Side-chain requirements of a helical minibinder against bacterial CutA

At the end of a helix in CutA, a bacterial divalent-cation tolerance protein, lies an arginine that met the starting binder through its charge, its flank and its backbone carbonyl. The binder was an 81-residue miniprotein with two helices. All structures and binding effects described here are computational estimates that await experimental testing.

Target sequence: MDTQALQVFVTFPTRESAESVAEGLVANHLAACAQILGPIKSVYRWQGQVESASEWLCLIKTSQKAFQDLANFVKSRHPYEVPEIIAVPICDGIPAYLNWLFESLRI

Starting binder sequence: SREKRRLMEEIRRKIQLIEEAMAKVREALREKYRERLEQVKSGKERRRVLHERWKEQQKFYKRADKEIFALRRRLRELRRQ

Here is the predicted structure of the unmutated complex.
Amino acid sequence: MDTQALQVFVTFPTRESAESVAEGLVANHLAACAQILGPIKSVYRWQGQVESASEWLCLIKTSQKAFQDLANFVKSRHPYEVPEIIAVPICDGIPAYLNWLFESLRI
Amino acid sequence: SREKRRLMEEIRRKIQLIEEAMAKVREALREKYRERLEQVKSGKERRRVLHERWKEQQKFYKRADKEIFALRRRLRELRRQ
Repeated sequence: MDTQALQVFVTFPTRESAESVAEGLVANHLAACAQILGPIKSVYRWQGQVESASEWLCLIKTSQKAFQDLANFVKSRHPYEVPEIIAVPICDGIPAYLNWLFESLRI
Repeated sequence: SREKRRLMEEIRRKIQLIEEAMAKVREALREKYRERLEQVKSGKERRRVLHERWKEQQKFYKRADKEIFALRRRLRELRRQ
């Protein structure tokens, strides 16, 4: 549990907000790194209607231990009231990379 | 030492005050934009208004985050003594 690496996904309505949050996460040792993909097309239902929009997807490497602090940081700095912040476990990886990931989160 | 502990406590109190101010700014902006967000006619319009609110928040948050970062760095330096 203490050493579980996570791949976190967060979507943003603008590149500017994605860049701002990603930089803050890395600077504060809440993420080892973040990749920003975009624009992506999001398809969703809003008030009964199917809509689409261009959004930006952050791929964030972090740990289970850091996740709650990461989520809190993102929520307070995200344009949405209820942002998409979801995670999957990183089940395996090159040992040197995983070591670097965890070292990047040490304060 | 007693002096180091007092300094660290003062730094932590400063961080807490800044975080409280940030929360107040976010809440005030939530209220400022609430009616406009209730009146939007599309998801696109909603996202535009939310981005506007977010940019206004960033005027305060960018400075606040830099200050907190510097204060936390000072705490780490003091703990290493």

That arginine, the target's Arg77, paired with the binder's Asp65, lay against Tyr61 and accepted a backbone hydrogen bond from Trp54. Each candidate was made from, and compared with, the best design up to that point, called the working design. Below, mutated residues are always the binder's, and the partners they touch are the target's.

The first candidate changed arginine 47 to lysine and arginine 79 to histidine. Arg47 had rested on Pro13, Ala53 and Tyr80 and hydrogen-bonded to Tyr44, while Arg79 had no stable partner. According to the prediction, the variant bound about as well as the working design. Lys47 formed a salt bridge with Glu55 and a hydrogen bond to Tyr80, apparently an even trade between two long cations.

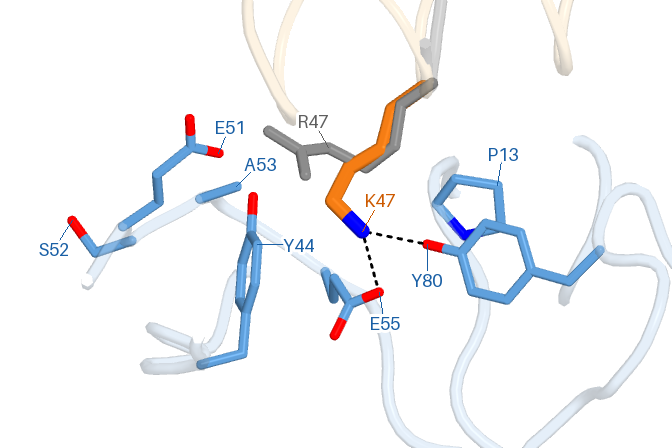
Arginine 47 to lysine near the target's Tyr44, Glu55 and Tyr80, with the old side chain gray, the new one orange and target residues blue. The close-ups each come from a single predicted structure, whose polar contacts are dashed; some don't hold up in repeat predictions, and the text doesn't count them.

The second combined arginine 30 to leucine, arginine 53 to methionine and arginine 72 to methionine. Arg30 and Arg53 had formed salt bridges with Glu81, Arg53 also bonded to the Pro79 backbone, and Arg72 grazed Asn28. Predicted affinity fell sharply. Leu30 merely lay against Glu81, Met53 had no lasting contact and Met72 remained peripheral. Leaving the carboxylate without either cation was a plausible cause.

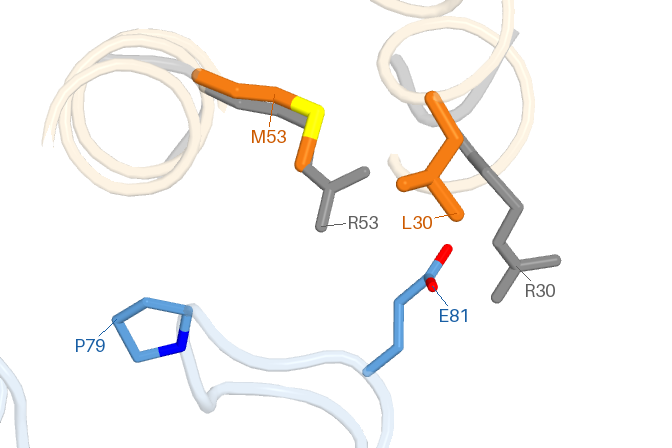
Arginine 30 to leucine and arginine 53 to methionine, with the target's Pro79 and Glu81.

Next came arginine 30 to phenylalanine and leucine 50 to phenylalanine, replacing a salt bridge partner of Glu81 and a residue resting on Tyr80. These mutations left modelled binding about where it was. The rings packed against the same partners, and the binder's Arg53 also lost its bridge to Glu81. The bridges thus seemed dispensable here, suggesting that the backbone bond from Arg53 mattered in the previous candidate.

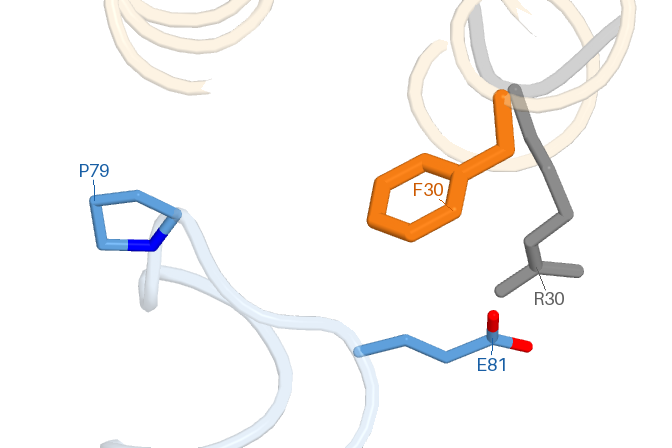
Arginine 30 to phenylalanine beside the target's Pro79 and Glu81.

The fourth candidate carried histidine 51 to valine, arginine 76 to histidine and arginine 80 to histidine. His51 had hydrogen-bonded to Thr14 and touched Glu16, Arg76 lay on Ile107, and Arg80 had no regular partner. The computed result was an improvement, and this became the working design. Val51 settled on Pro13 and Thr14, while His76 only brushed Ile107 and His80 remained free. A compact nonpolar group may suit the proline ring and threonine methyl, although valine was not tested alone.

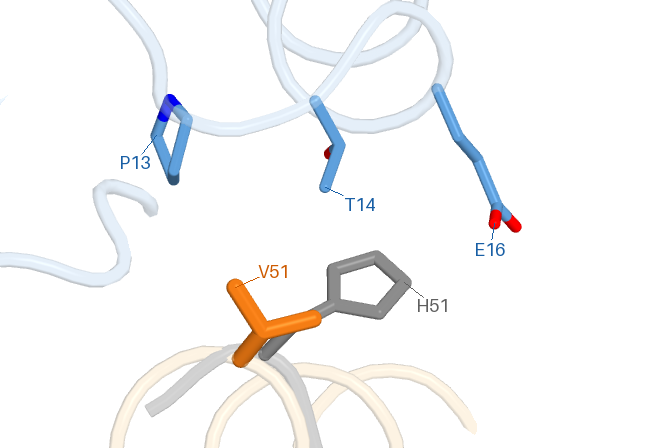
Histidine 51 to valine, with the target's Pro13, Thr14 and Glu16.

Lysine 55 to arginine was then paired with arginine 72 to asparagine, at positions that had just reached Glu16 and Asn28, respectively. The prediction put this variant level with the working design. Arg55 made a salt bridge with Glu16, and Asn72 stayed marginal. An ion pair at the edge of an interface competes with water, which may explain the lack of benefit.

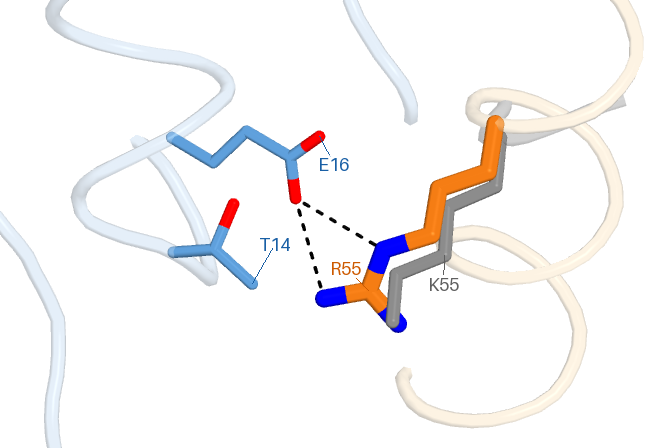
Lysine 55 to arginine near the target's Thr14 and Glu16.

The sixth candidate joined arginine 26 to histidine, arginine 47 to threonine and leucine 50 to phenylalanine. Arg26 had donated hydrogen bonds to the backbone of Lys75, Ser76 and His78, Arg47 lay on Ala53 and Tyr80, and Leu50 on Tyr80. Expected affinity dropped. His26 scarcely reached Ser76, Thr47 touched only Pro13, and Phe50 spread across Pro79, Tyr80 and Glu81. Since Phe50 had been tolerated earlier, the lost arginines were the likelier cause.

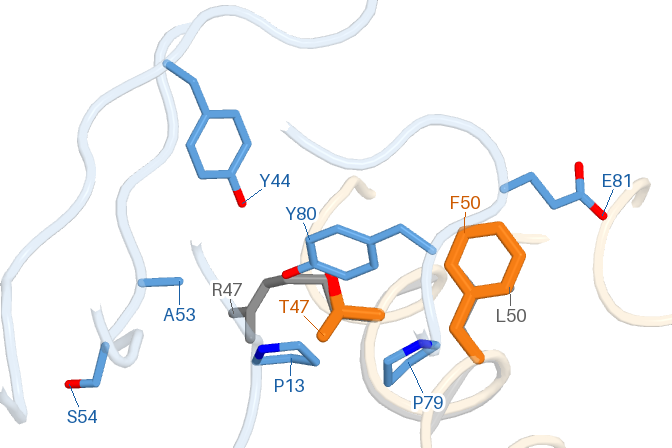
Arginine 47 to threonine and leucine 50 to phenylalanine, with the target's Pro13, Ala53, Pro79, Tyr80 and Glu81.

Arginine 26 to glutamine, glutamine 58 to tyrosine and arginine 79 to phenylalanine followed. Arg26 held the backbone bonds just described, Gln58 bonded to Ser20, and Arg79 was unengaged. Making these mutations lowered modelled binding greatly. Gln26 and Tyr58 lay against Ser76 and Ser20 without hydrogen bonds, and Phe79 found no partner. Carbonyls at a helix end carry partial negative charge, so a neutral amide was probably a poor substitute for guanidinium, though Tyr58 may have contributed.

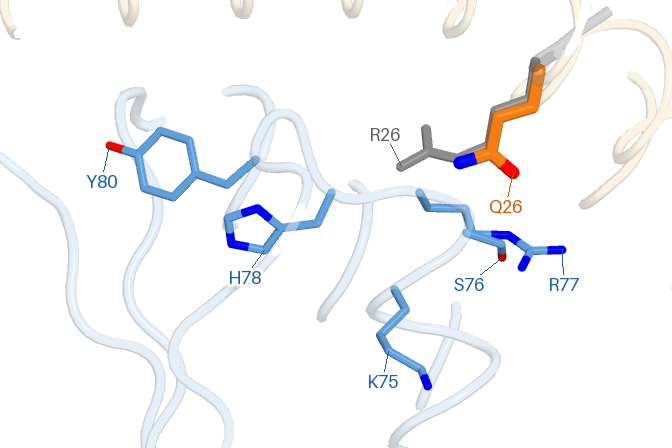
Arginine 26 to glutamine beside the target's Lys75, Ser76, Arg77 and His78.

The eighth candidate changed methionine 22 to alanine and histidine 76 to tryptophan, residues in faint contact with Arg77 and Ile107. The calculation showed no real departure from the working design. Ala22 lost contact, Trp76 lay on His29 and Ser104, and the binder's Glu19 gained a salt bridge with Arg77. The contacts did not explain why these additions brought no gain.

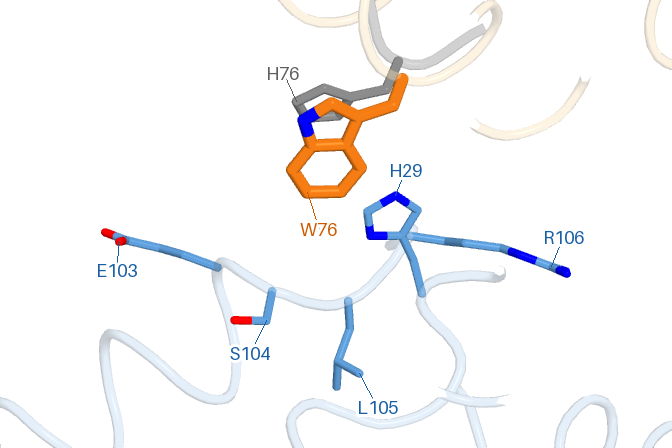
Histidine 76 to tryptophan near the target's His29 and Ser104, with the old binder laid onto the new pose.

In the ninth, phenylalanine 69 to valine accompanied arginine 72 to asparagine. Phe69 had rested on Ala27, and Arg72 skimmed Asn28. According to the prediction, this variant bound better, and it was carried forward. Val69 kept the Ala27 contact, Asn72 hydrogen-bonded to Asn28, and the binder's His76 came to lie on His29. The backbone bond from the binder's Gln57 also moved from Ser76 to Arg77. Asn72 had not bonded while Phe69 was present, so the smaller valine may have let the helix seat more closely.

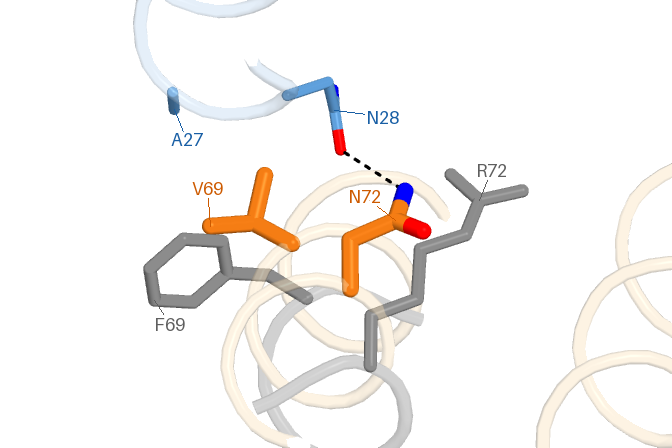
Phenylalanine 69 to valine and arginine 72 to asparagine, with the target's Ala27 and Asn28.

Valine 69 to leucine and arginine 79 to leucine then replaced a residue resting on Ala27 and one grazing Ile107. Computed affinity stayed level. Leu69 reached both Ala27 and Asn28, and Leu79 had no stable contact. The binder's Asn72 and His76 lost their partners while its Gln58 bonded to Ser20, changes that perhaps offset each other.

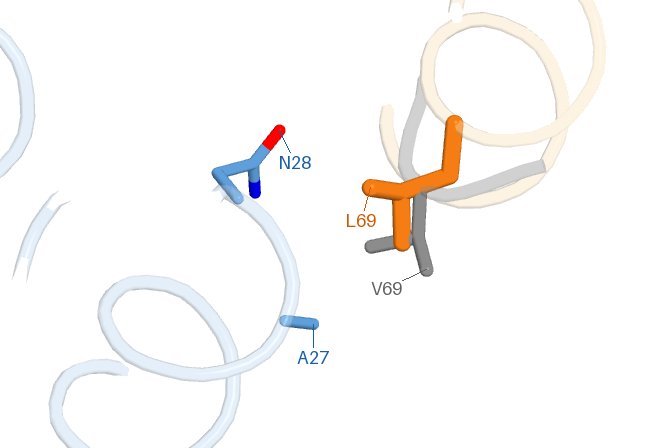
Valine 69 to leucine beside the target's Ala27 and Asn28.

The eleventh candidate combined arginine 46 to histidine with valine 69 to tryptophan. Arg46 had only brushed Trp46, and Val69 sat on Ala27. With these mutations, predicted binding hardly moved. His46 lay against the target's Trp46, and Trp69 extended over Glu23, Gly24 and Ala27. Position 69 evidently had room for a large ring, so small size alone could not explain the earlier gain.

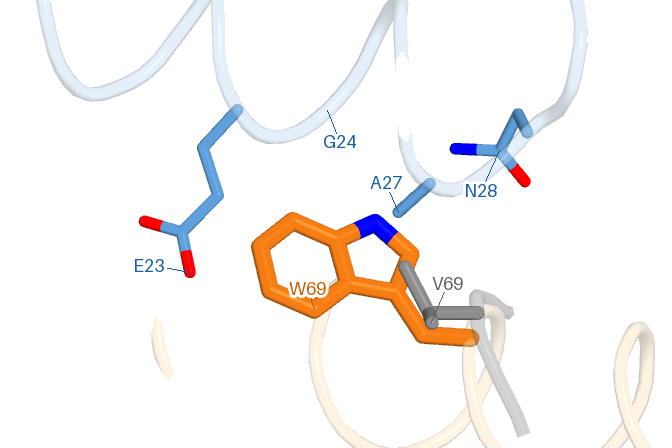
Valine 69 to tryptophan, with the target's Glu23, Gly24, Ala27 and Asn28.

Lysine 41 to glutamate and glutamine 58 to methionine altered residues in slight contact with Trp46 and Ser20. The modelled outcome was a decline from the working design. Both replacements remained marginal, and the backbone bond from the binder's Gln57 returned to Ser76. That shift had been harmless alongside Leu69, so the contacts offered no clear explanation.

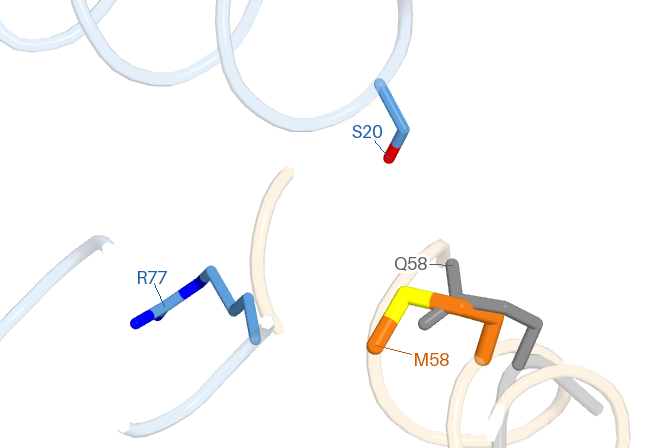
Glutamine 58 to methionine near the target's Ser20 and Arg77.

The thirteenth candidate carried valine 51 to asparagine and valine 69 to methionine, at positions resting on Pro13 and Thr14 and on Ala27, respectively. It was predicted to bind far worse than the working design. Asn51 kept only Thr14, Met69 stayed on Ala27, and the binder's Asn72 and His76 disengaged. Leu69 had been accompanied by the same disengagement without penalty, which pointed to the polar, helix-disfavoring Asn51 as the main liability.

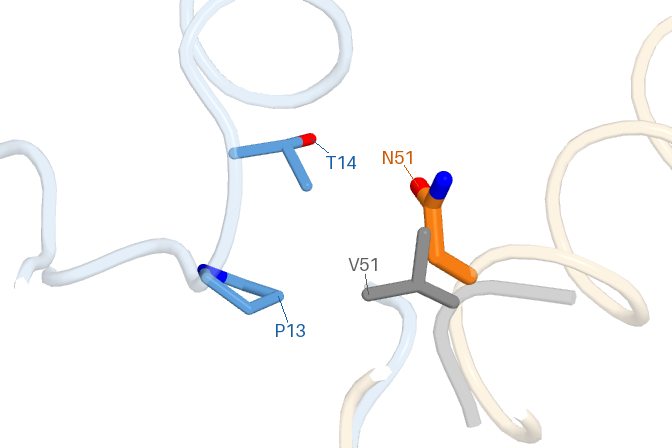
Valine 51 to asparagine beside the target's Pro13 and Thr14.

Arginine 46 to glutamate came with arginine 73 to glutamine. Arg46 had been at the fringe of Trp46, and Arg73 had no consistent partner. Predicted affinity rose, and the variant became the working design. Glu46 hydrogen-bonded to the target's Trp46, presumably at the indole NH, and Gln73 to His29. Either new bond could have been responsible, as could reduced repulsion within a binder rich in cations.

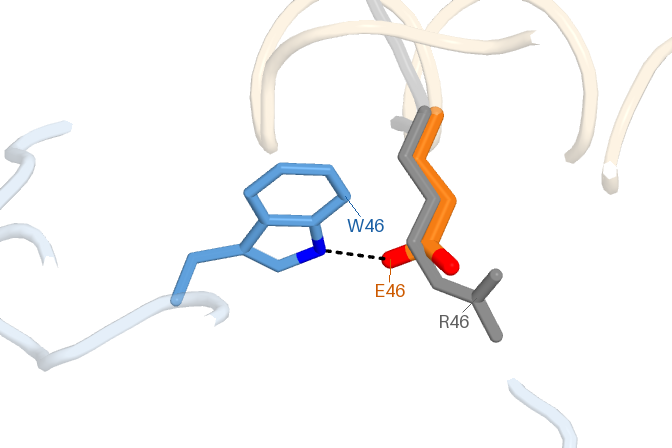
Arginine 46 to glutamate, with the target's Trp46.

The fifteenth candidate changed isoleucine 11 to valine and lysine 59 to proline, neither of which had steadily touched the target. These mutations reduced computed binding. The replacements made no contacts either, but the binder's Arg53 and Gln57 lost their backbone bonds to Pro79 and Arg77. Proline lacks the amide hydrogen a helix needs and probably distorted this stretch.

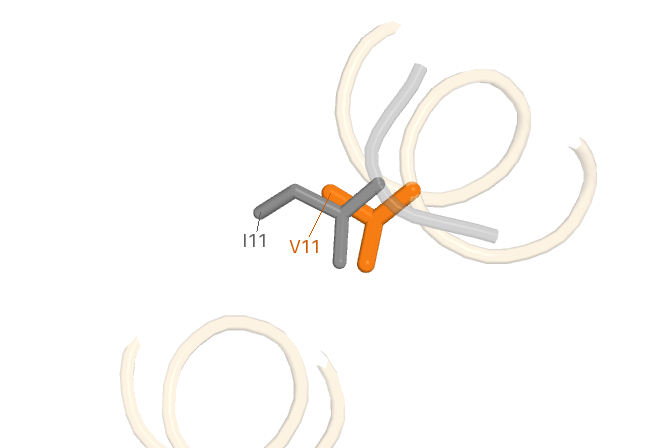
Isoleucine 11 to valine, with no target residue close enough to be drawn.

Arginine 26 to glutamine was next combined with lysine 55 to histidine. Arg26 still bonded to the backbone of Lys75, Ser76 and His78, whereas Lys55 had no lasting contact. The calculation indicated weaker binding. Gln26 bonded only to Ser76, His55 grazed Glu16, and the binder's Gln57 released Arg77. Glutamine again appeared unable to span the carbonyls that arginine had gathered.

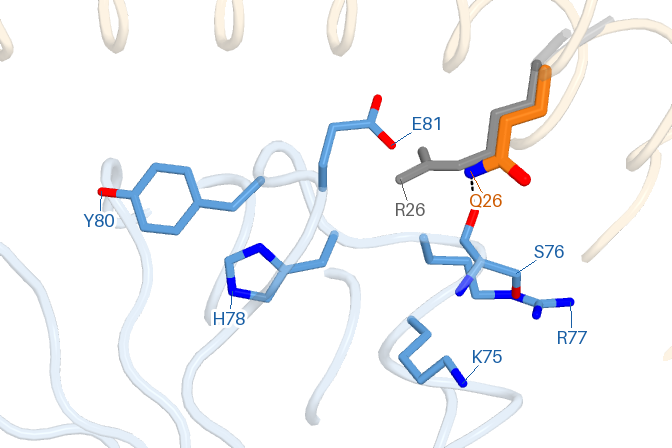
Arginine 26 to glutamine, with the target's Lys75, Ser76 and His78.

The seventeenth candidate paired arginine 26 to histidine with arginine 47 to lysine, replacing the donor to those carbonyls and a residue that bonded to Tyr44 and lay on both Tyr44 and Tyr80. According to the prediction, it bound worse than the working design. His26 barely reached Glu81, Lys47 kept only Tyr80, and the binder's Arg53 and Gln57 lost their backbone bonds. As Lys47 had been tolerated before, the loss of Arg26 was the more probable cause.

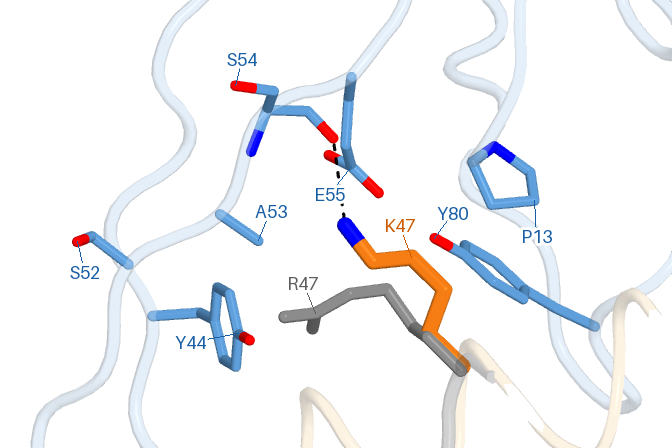
Arginine 47 to lysine near the target's Tyr44, Ala53 and Tyr80.

Arginine 47 to lysine was also combined with lysine 55 to arginine. Arg47 had engaged the two tyrosines, and Lys55 was free. Expected affinity held steady. Lys47 lay on Tyr44, Ala53 and Tyr80, bonded to Tyr80 and paired with Glu55, while Arg55 paired with Glu16. This supported the view that either long cation suited position 47, and that His26 had weakened the previous candidate.

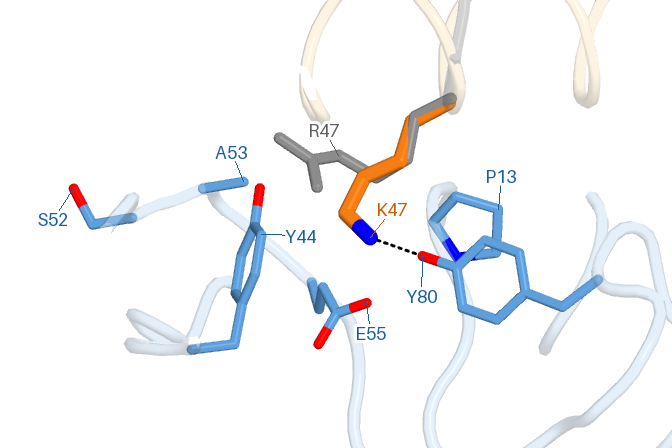
Arginine 47 to lysine, with the target's Tyr44, Ala53, Glu55 and Tyr80.

The nineteenth candidate brought together glycine 43 to histidine, leucine 50 to aspartate and arginine 53 to tyrosine. Gly43 had bonded through its backbone to Glu51, Leu50 rested on Tyr80, and Arg53 engaged the Pro79 backbone and Glu81. With these mutations, modelled binding went down. His43 bonded to Tyr44 and lay on Trp46 but lost Glu51, Asp50 sat against Pro79 and Tyr80, and Tyr53 only packed on Pro79. A carboxylate against nonpolar rings and the loss of Arg53 were both plausible costs.

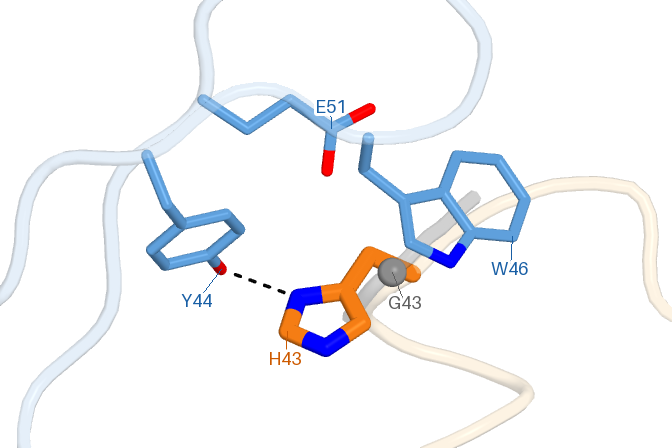
Glycine 43 to histidine among the target's Tyr44, Trp46 and Glu51.

The best design overall was therefore the fourteenth candidate, predicted to bind far better than the starting binder and with a confidently modelled interface. It had acquired Glu46, Val51, Val69, Asn72, Gln73, His76 and His80.

Final binder sequence: SREKRRLMEEIRRKIQLIEEAMAKVREALREKYRERLEQVKSGKEERRVLVERWKEQQKFYKRADKEIVALNQRLHELRHQ

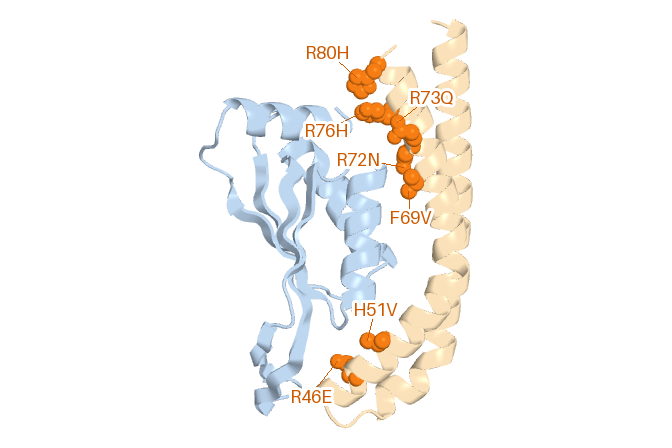
The whole final complex, with the target pale blue, the binder pale orange and side chains that differ from the start as orange spheres.

The predictions favored a binder that satisfied the exposed backbone from the target's Lys75 to Pro79. Arginine at binder position 26 had the strongest support, since every candidate lacking it declined, and both candidates lacking Arg53 also declined. The binder's Trp54, Gln57, Tyr61 and Asp65 surrounded the target's Arg77 but were never varied. On the target's neighboring loops and strands, the models favored a long cation at binder position 47 against Tyr44 and Tyr80, a hydrophobic residue at 50 on Tyr80, and a small nonpolar one at 51 on Pro13 and Thr14. Hydrogen-bonding side chains at 46, 72 and 73, facing the target's Trp46, Asn28 and His29, accompanied predicted gains, while position 69 accepted hydrophobic residues of varied size.

The predictions argued against shortening Arg26 or replacing Arg53 with an uncharged residue, and against aspartate at 50, asparagine at 51 or proline within the binding helix, although each was tested only in combination. Extra salt bridges or bulk at the periphery brought no computed advantage.